The target is a protein containing a peptidase M15A C-terminal domain. Its binding site lies mostly near the end of the chain, on strands and neighboring loops that a 78-residue minibinder meets with two helices and a loop.

Target sequence: MRLSPHFILAELTRSDTAAARGIDNTPGPAHLANLQRLAETLEKVRALLGQPMLISSGYRSPALNRAVGGSTTSDHSNGLAADFTSPRFGTVRQVCAAIQGSGIAFDQLIYEQGATEWVHLGIGTRMRRQVLSWSQARGYVPGIVKL

Starting binder: MTFQEKIERWYRAAERFIEGMPEKDRRRARRAVSAVLAHDDDVDTPDAFAAAVLRRFRKRGLTGYSQEQVANFRLDLR

Predicted complex (target, then binder):
């Protein structure tokens, strides 16, 4: 199912963990509507970056969210968040800075610094334009900060 | 003031509060503040932020601060 010109449902629901563990990650009707809205936001990000985006996570069912250790992903469980990189544009930090400096509406933008780096972009109902950085050692810190 | 400007101010106030706590507690206290920023709903005012932080401190057994330190924390948020 195509959600927008550059984003299909499969890439926003694909999970190696779900496949490996037999976890159903099928979104319900309300989640599909949210994923369509998310894809519209991702199109604005793609247009801003001028480069493709690599989605690593989108919708997570409650079971999948538990399996990956996600305690912060109520937006993922509602189809309102995506994790991605855009390596042809630049580093994850540079992608975060570009989104923060844009007029794109969002709820949370997080510079995630785990074993690898990624962008978390959420469009939860509060639409705060909250910008955070995260690492295992530090937890969440306001702003785009190397931790 | 934007939401981002508020949370940056609140985070700095929380860091000053945590610096007044025993060193052994600071990592766990910082993690509690981190959780408020990322996960707590309806934290839109200085009073709501302070209440959320102190609730998570109590839940974690972090009590190495005085009522005067709490009052100063609340003033710093304004």
């Amino acid at each position: 199912m195509r959600l927008s010109p550059h984003f299909i449902l499969a890439e926003l629901t694909r999970s190696d963990t779900a496949a490996a563990r037999g976890i159903d990650n099928t979104p319900g009707p309300a989640h599909l509507a949210n994923l369509q809205r998310l894809a519209e936001t991702l199109e604005k990000v793609r247009a801003l970056l001028g480069q493709p985006m690599l989605i690593s996570s989108g919708y997570r069912s409650p079971a999948l969210n538990r399996a990956v250790g996600g305690s912060t992903t109520s937006d993922h469980s509602n189809g309102l968040a995506a994790d991605f990189t855009s390596p042809r544009f630049g580093t994850v930090r540079q992608v975060c800075a570009a989104i923060q400096g844009s007029g794109i509406a969002f709820d949370q933008l997080i510079y995630e610094q785990g074993a690898t780096e990624w962008v978390h972009l959420g469009i939860g109902t509060r639409m705060r334009r909250q910008v955070l950085s995260w690492s295992q050692a530090r937890g969440y810190v306001p702003g785009i900060v190397k931790l | 003031m934007t939401f981002q400007e508020k949370i940056e101010r609140w985070y700095r106030a929380a860091e000053r509060f945590i610096e007044g706590m025993p060193e052994k507690d600071r990592r766990r206290a910082r993690r509690a503040v981190s959780a408020v920023l990322a996960h707590d709903d309806d934290v839109d005012t200085p009073d709501a932020f302070a209440a959320a932080v102190l609730r998570r401190f109590r839940k974690r057994g972090l009590t190495g601060y005085s009522q005067e330190q709490v009052a100063n924390f609340r003033l710093d948020l304004r």

All structures and outcomes here come from computation, with no affinity measured. Each variant is made from the incumbent, the best design so far. Changed residues are always the binder's, and the residues they touch are the target's.

The first variant changes Glu8 to His and Tyr11 to Met in helix 1. Glu8 grazes Pro142, while Tyr11 rests against Val141 and Pro142. Predicted binding is far worse, with no reliable docking. Flexible methionine may be a poor substitute for a ring here.

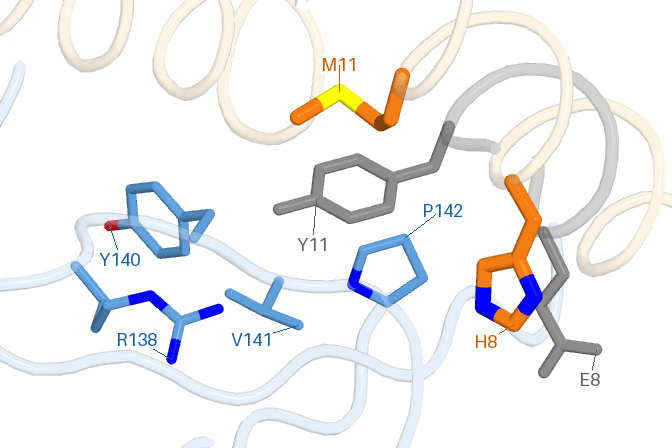
Tyr11 to Met and Glu8 to His near target Val141 and Pro142, with old side chains gray, new ones orange and target residues blue. These views use one predicted model apiece and draw its polar contacts as dashes; a bond that most other predictions lack is treated as absent in the text.

Tyr11 to Phe revisits that spot, alongside Ala38 to Gly in helix 2, where alanine touches Tyr140 and hydrogen-bonds through its backbone to Gln108. This variant is predicted to bind better and becomes the incumbent. Phe11 keeps tyrosine's contacts, Gly38 keeps the backbone bond, and binder Leu37 now reaches Tyr140. Losing a methyl may let the helix settle closer, though either change could be responsible.

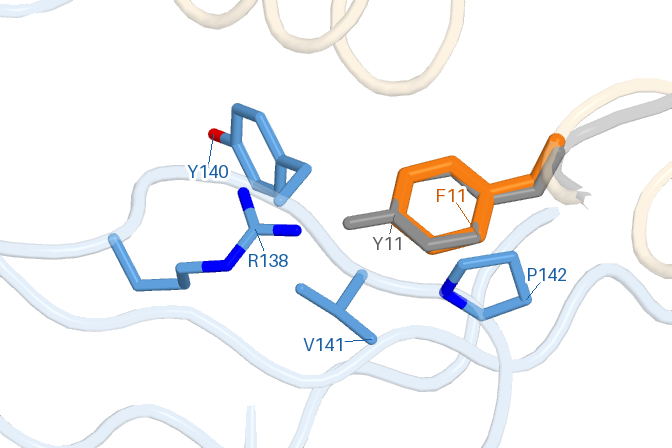
Tyr11 to Phe beside target Val141 and Pro142.

Next come Phe3 to Trp and Ile7 to Val. Phe3 lies against Arg128 and Gln130, and Ile7 against Gln130 and Pro142. The pair is predicted to bind far worse. Trp3 keeps the same partners, but Val7 loses Gln130. The larger ring may fit awkwardly, or the shorter valine may leave a gap.

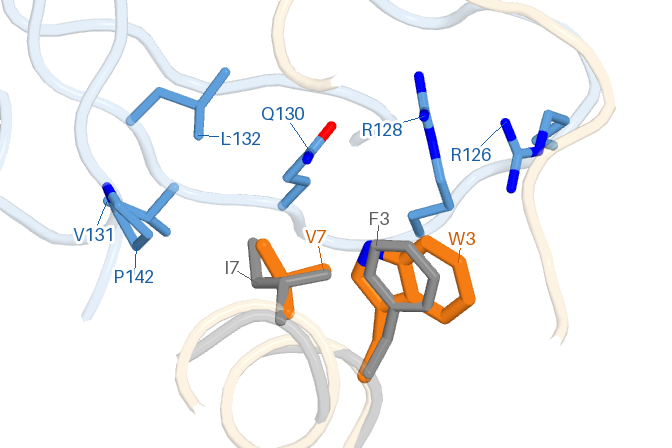
Phe3 to Trp and Ile7 to Val near target Arg128, Gln130 and Pro142.

Another variant combines Ala13 to Thr, His39 to Tyr, Asp40 to Glu and Asp41 to Thr. Ala13 has no lasting contact, His39 touches Tyr140, Asp40 brushes Arg128, and Asp41's backbone bonds to Arg126. Predicted binding improves, and all four changes carry forward. Tyr39 spans Ser71 and Tyr140, Glu40's backbone bonds to Arg128, Thr41 keeps the Arg126 bond, and binder Asp42 gains a salt bridge to Arg126. A longer ring and a better-seated loop could both contribute.

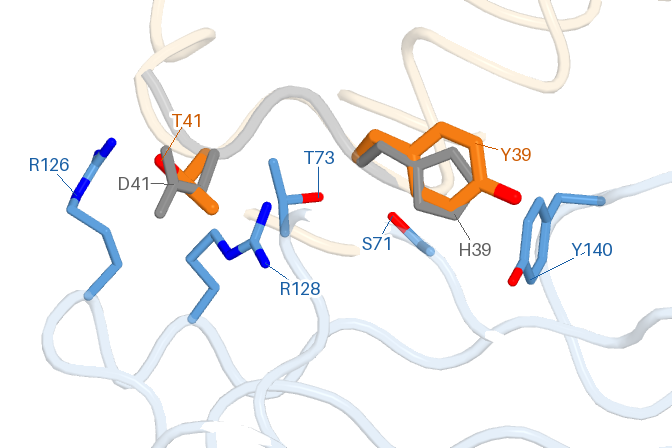
His39 to Tyr and Asp41 to Thr near target Ser71, Tyr140 and Arg126.

Gly38 to Leu and Tyr39 to Val alter the residue bonded to Gln108 and the ring spanning Ser71 and Tyr140. The variant is predicted to bind much worse. Leu38 touches Tyr140, Val39 only skims Thr73, and the binder's Glu40 bond and Asp42 salt bridge disappear. Moving bulk from 39 to 38 probably shifts the adjoining loop.

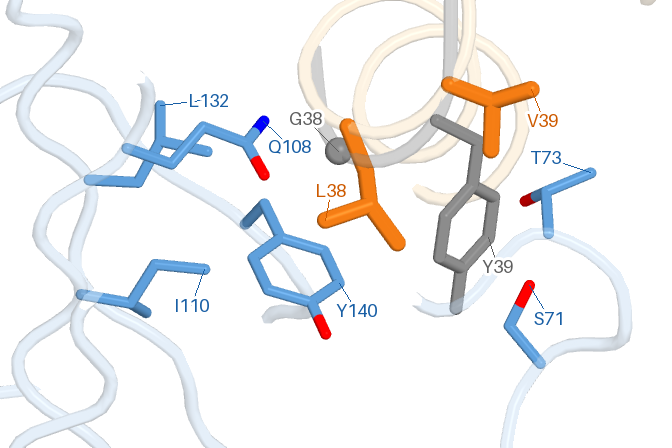
Gly38 to Leu and Tyr39 to Val near target Gln108, Ser71 and Tyr140.

Phe11 to Ile and Tyr39 to Met replace the rings lying against Val141 and Pro142, and against Ser71 and Tyr140. Predicted binding falls sharply, and the complex no longer has a dependable arrangement. Both replacements are hydrophobic, so flat shape may matter at one or both positions.

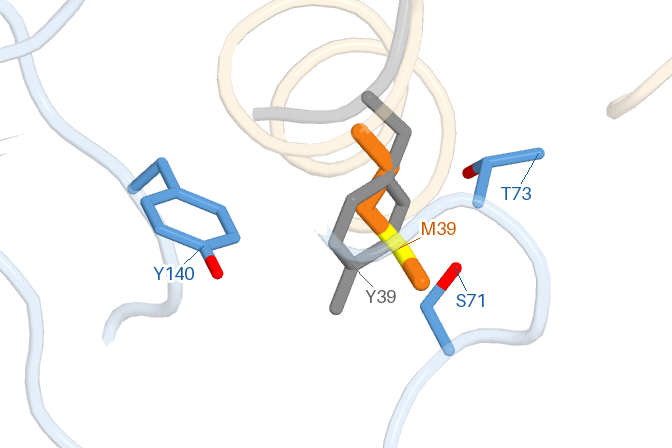
Tyr39 to Met beside target Ser71, Thr73 and Tyr140.

The next variant makes Phe3 to Leu, Glu8 to Arg, Tyr39 to Phe and Glu40 to Asp. The old residues touch, respectively, Arg128 and Gln130, Pro142 faintly, Ser71 and Tyr140, and Arg128. It is predicted to bind far worse. Leu3 loses Gln130, Arg8 leans on Pro142, and Phe39 and Asp40 preserve their predecessors' contacts. The missing ring at 3 is one suspect, but the contacts do not settle it.

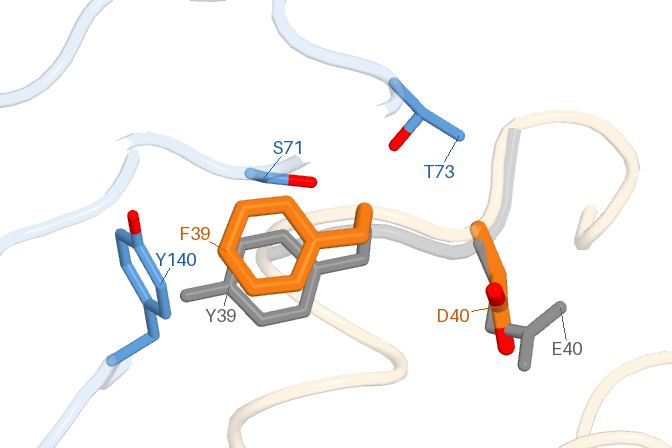
Tyr39 to Phe and Glu40 to Asp, with target Ser71, Thr73 and Tyr140.

In helix 2, Arg31 to Glu accompanies Ser34 to Asp. Arg31 hydrogen-bonds to the backbone of Gln136, while Ser34 sits against Gly139 and bonds to the backbone of Tyr140. The prediction is for far worse binding, without a trustworthy placement. Carboxylates cannot donate hydrogen bonds to backbone carbonyls, which may be the trouble.

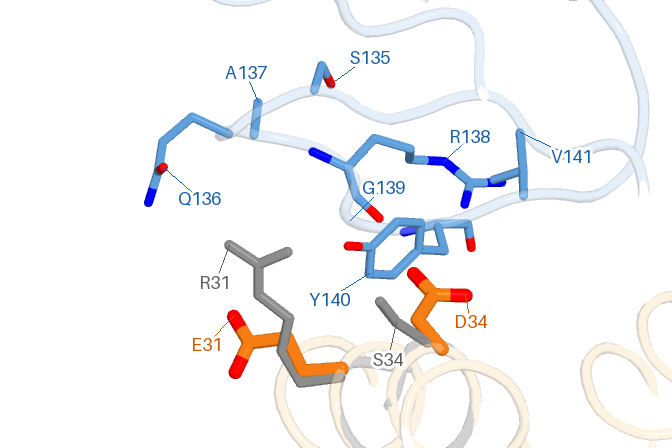
Ser34 to Asp and Arg31 to Glu, laid onto the earlier design's pose near target Gln136, Gly139 and Tyr140.

Gly38 to Gln and Thr41 to Gln change residues whose backbones bond to Gln108 and Arg126, respectively. This variant is predicted to bind much worse. Gln38 bonds to Gln108 and touches Tyr140, but binder Tyr39 loses Tyr140, and the loop's backbone bonds to Arg126 and Arg128 are gone. A side chain at 38 may crowd out more useful contacts.

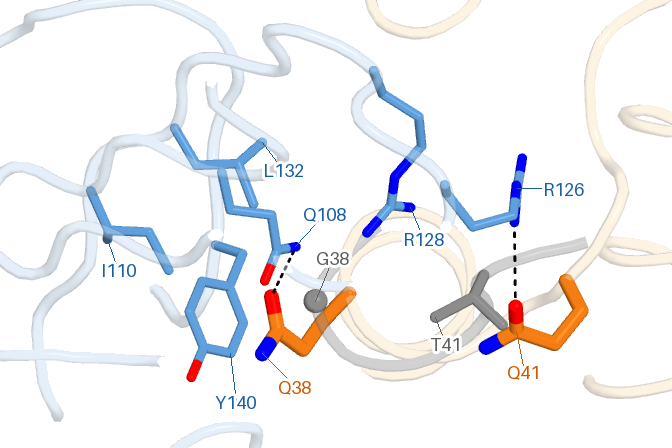
Gly38 to Gln and Thr41 to Gln near target Gln108, Tyr140 and Arg126.

Gly20 to Arg and Glu68 to Arg involve positions with no persistent target contact. Predicted binding is about the same, so the incumbent stays. Neither arginine engages the target, which probably explains why the added charge matters so little.

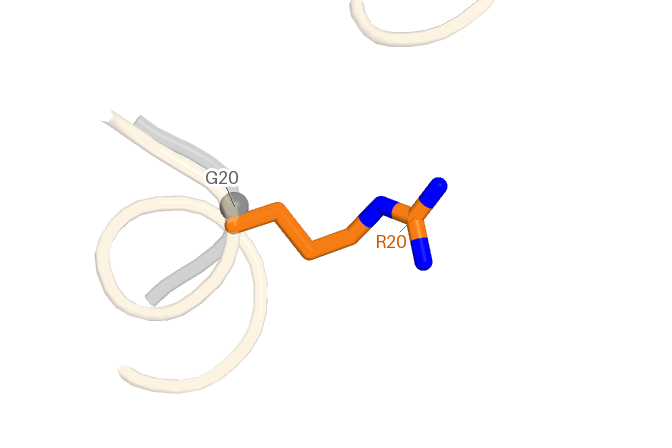
Gly20 to Arg, with no target residue close enough to draw.

Leu37 to Gln comes with Val43 to His. Leu37 nestles against Tyr140 and Pro142 and bonds through its backbone to Gln130, while Val43 grazes Arg126. The result is predicted to bind far worse and cannot be docked reliably. A polar amide may be costly to bury on this hydrophobic patch.

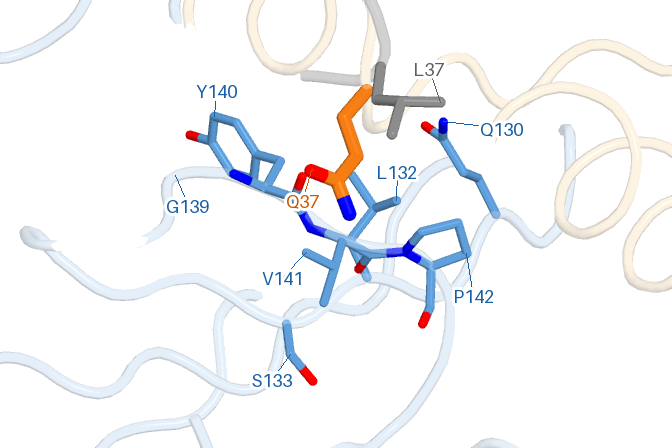
Leu37 to Gln, laid onto the earlier design's pose near target Gln130, Tyr140 and Pro142.

Leu37 to Trp puts a large ring at that same spot, paired with Thr41 to Glu at the backbone bond to Arg126. Predicted binding is much worse. Trp37 touches Leu132, Tyr140 and Pro142, and binder Glu15 gains a salt bridge to Arg138. However, the backbone bonds to Gln130, Gln108 and Arg126 vanish, along with binder Tyr39's contacts. The bulky ring may lever the helix out of position.

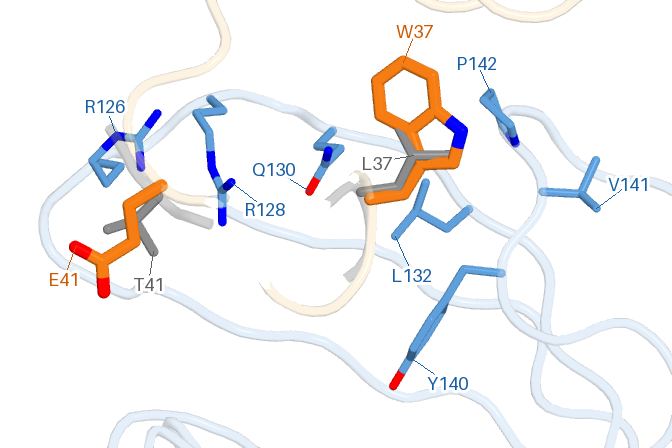
Leu37 to Trp and Thr41 to Glu near target Leu132, Tyr140 and Arg126.

Phe3 to Tyr adds a hydroxyl to the ring against Arg128 and Gln130, while Leu75 to Glu changes a helix 4 residue with no regular contact. The variant is predicted to bind better and takes over as incumbent. Tyr3 keeps the same partners and Glu75 gains none, so contacts do not explain the improvement. Tyrosine may suit these polar neighbors, or glutamate may act indirectly.

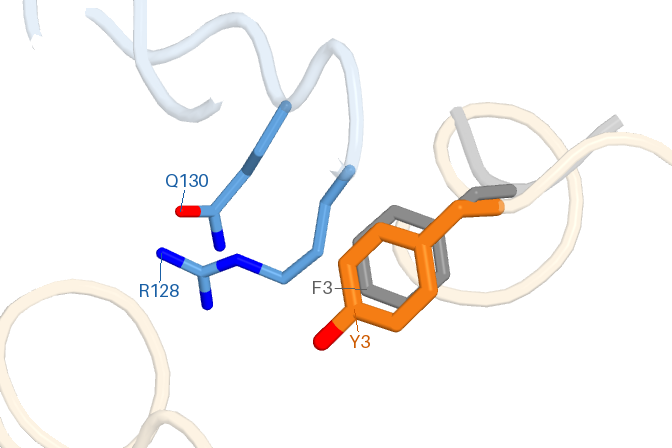
Phe3 to Tyr beside target Arg128 and Gln130.

Glu8 to Asp, Phe11 to Arg, Glu40 to Gln and Val43 to Ile arrive together. Phe11 covers Val141 and Pro142, while the other three now only brush Pro142, Arg128 and Arg126, respectively. Far worse binding is predicted, with no convincing complex. A charge replacing the ring on a nonpolar surface is the likeliest cause.

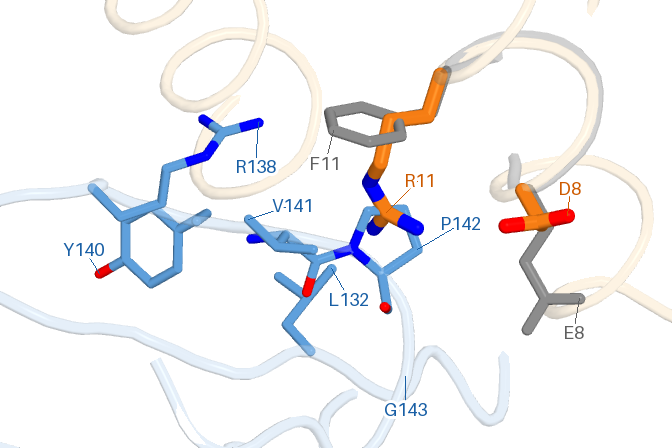
Phe11 to Arg and Glu8 to Asp, laid onto the earlier design's pose near target Val141 and Pro142.

Ile7 to Val returns, this time with Arg12 to Glu. Ile7 currently touches Gln130, and Arg12 has no stable partner. Predicted binding is essentially unchanged, and the incumbent remains. Val7 touches Pro142 instead. This tolerance points toward Trp3 as the problem in the earlier pairing, although the surrounding sequence has since changed.

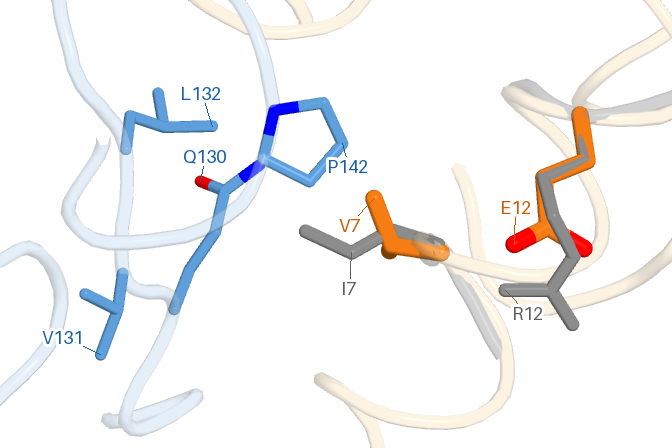
Ile7 to Val and Arg12 to Glu near target Gln130 and Pro142.

The next set is Arg31 to Lys, Ser34 to Glu, Tyr39 to Gly and Asp42 to Ser. Arg31 bonds to the backbones of Gln136 and Ala137, Ser34 fits against Gly139 and Tyr140, Tyr39 spans Ser71 and Tyr140, and Asp42 pairs with Arg126. The variant is predicted to bind far worse, leaving its placement uncertain. With so many contacts disturbed, no single change can be blamed.

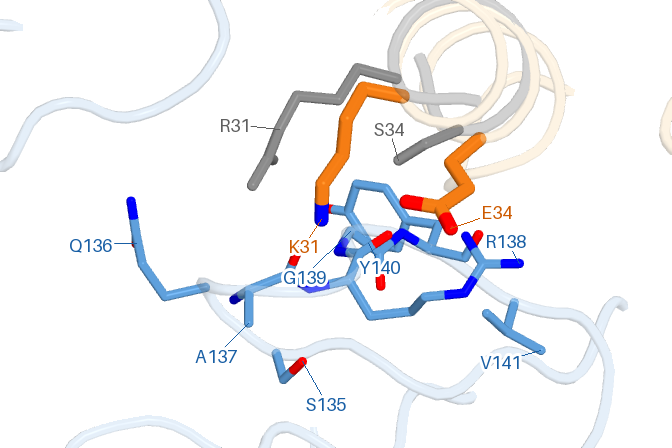
Ser34 to Glu and Arg31 to Lys, laid onto the earlier design's pose near target Gln136, Ala137 and Tyr140.

Ser34 to Gly removes the hydroxyl at the Tyr140 backbone, and Leu37 to Ala trims the side chain against Tyr140 and Pro142. The pair is predicted to bind about as well as the incumbent, which stays. Gly34 only skims Tyr140, while Ala37 keeps the backbone bond to Gln130 and touches Leu132. Close approach may matter more here than either original side chain.

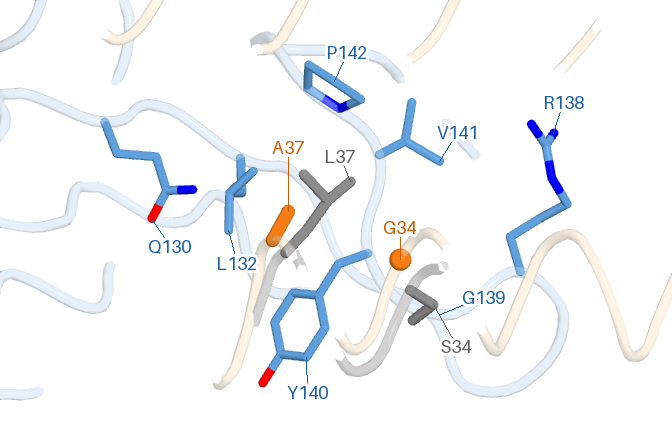
Leu37 to Ala and Ser34 to Gly near target Leu132, Gly139 and Tyr140.

Arg27 to Glu changes a residue without a lasting partner, and Leu37 to Lys changes the one against Tyr140 and Pro142. Predicted binding drops steeply, and no reliable docking emerges. As with glutamine, burying a polar group at 37 is a plausible cause.

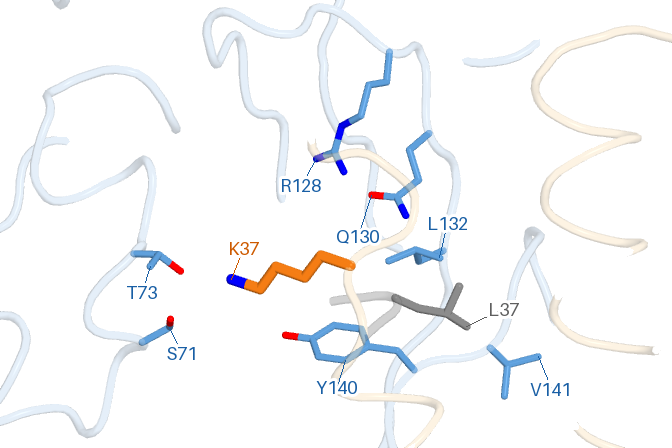
Leu37 to Lys, laid onto the earlier design's pose near target Gln130, Leu132 and Tyr140.

Phe11 to Met, Arg27 to Tyr, Arg31 to Asn and Ser34 to Thr form another variant. Phe11 covers Val141 and Pro142, Arg27 is unengaged, Arg31 bonds to Gln136 and Ala137, and Ser34 meets Gly139 and Tyr140. It is predicted to bind far worse. Thr34 preserves serine's contacts and Tyr27 brushes Gln136 and Ala137, but Met11 loses Val141 and Asn31 loses its partners. Giving up the ring and arginine's reach probably both hurt.

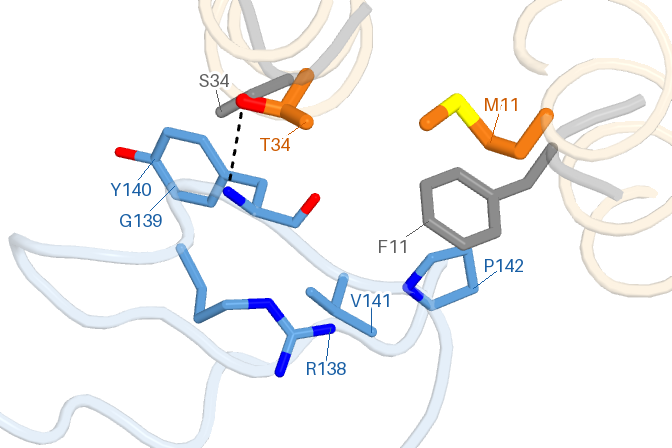
Ser34 to Thr and Phe11 to Met near target Gly139, Tyr140 and Pro142.

The best design is therefore the variant that introduced Tyr3 and Glu75, which also inherits Phe11, Thr13, Gly38, Tyr39, Glu40 and Thr41. It is predicted to bind far better than the start, with a confidently modelled interface.

Final binder: MTYQEKIERWFRTAERFIEGMPEKDRRRARRAVSAVLGYETDVDTPDAFAAAVLRRFRKRGLTGYSQEQVANFREDLR

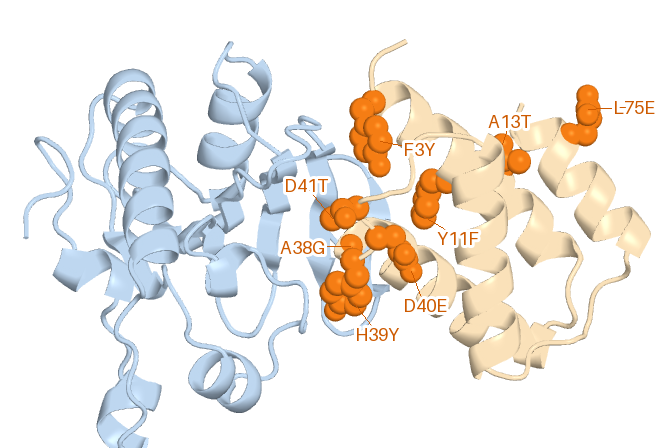
The final complex, with the target pale blue, the binder pale orange and side chains that differ from the start as orange spheres.

Changes always came in groups, so these preferences are inferences. The predictions favor aromatic rings at three binder positions: tyrosine at 3 against target Arg128 and Gln130, phenylalanine at 11 over Val141 and Pro142, and tyrosine at 39 across Ser71 and Tyr140. Binder Gln4, never varied, bonds to the backbone of target Val131, and position 7 accepts isoleucine or valine.

Along helix 2, they favor arginine at 31 to reach the target backbone, a small uncharged residue at 34, leucine or alanine at 37, and glycine at 38. This preserves backbone bonds to target Gln130 and Gln108. In the binder's loop, Thr41 bonds through its backbone to target Arg126, while Asp42 and Asp44 complement that arginine's charge.

The predictions argue against losing the rings, putting acids at 34, placing polar or very large side chains at 37, and adding bulk at 38. New contacts appear to be a poor trade when they displace the helix and loop from their backbone bonds.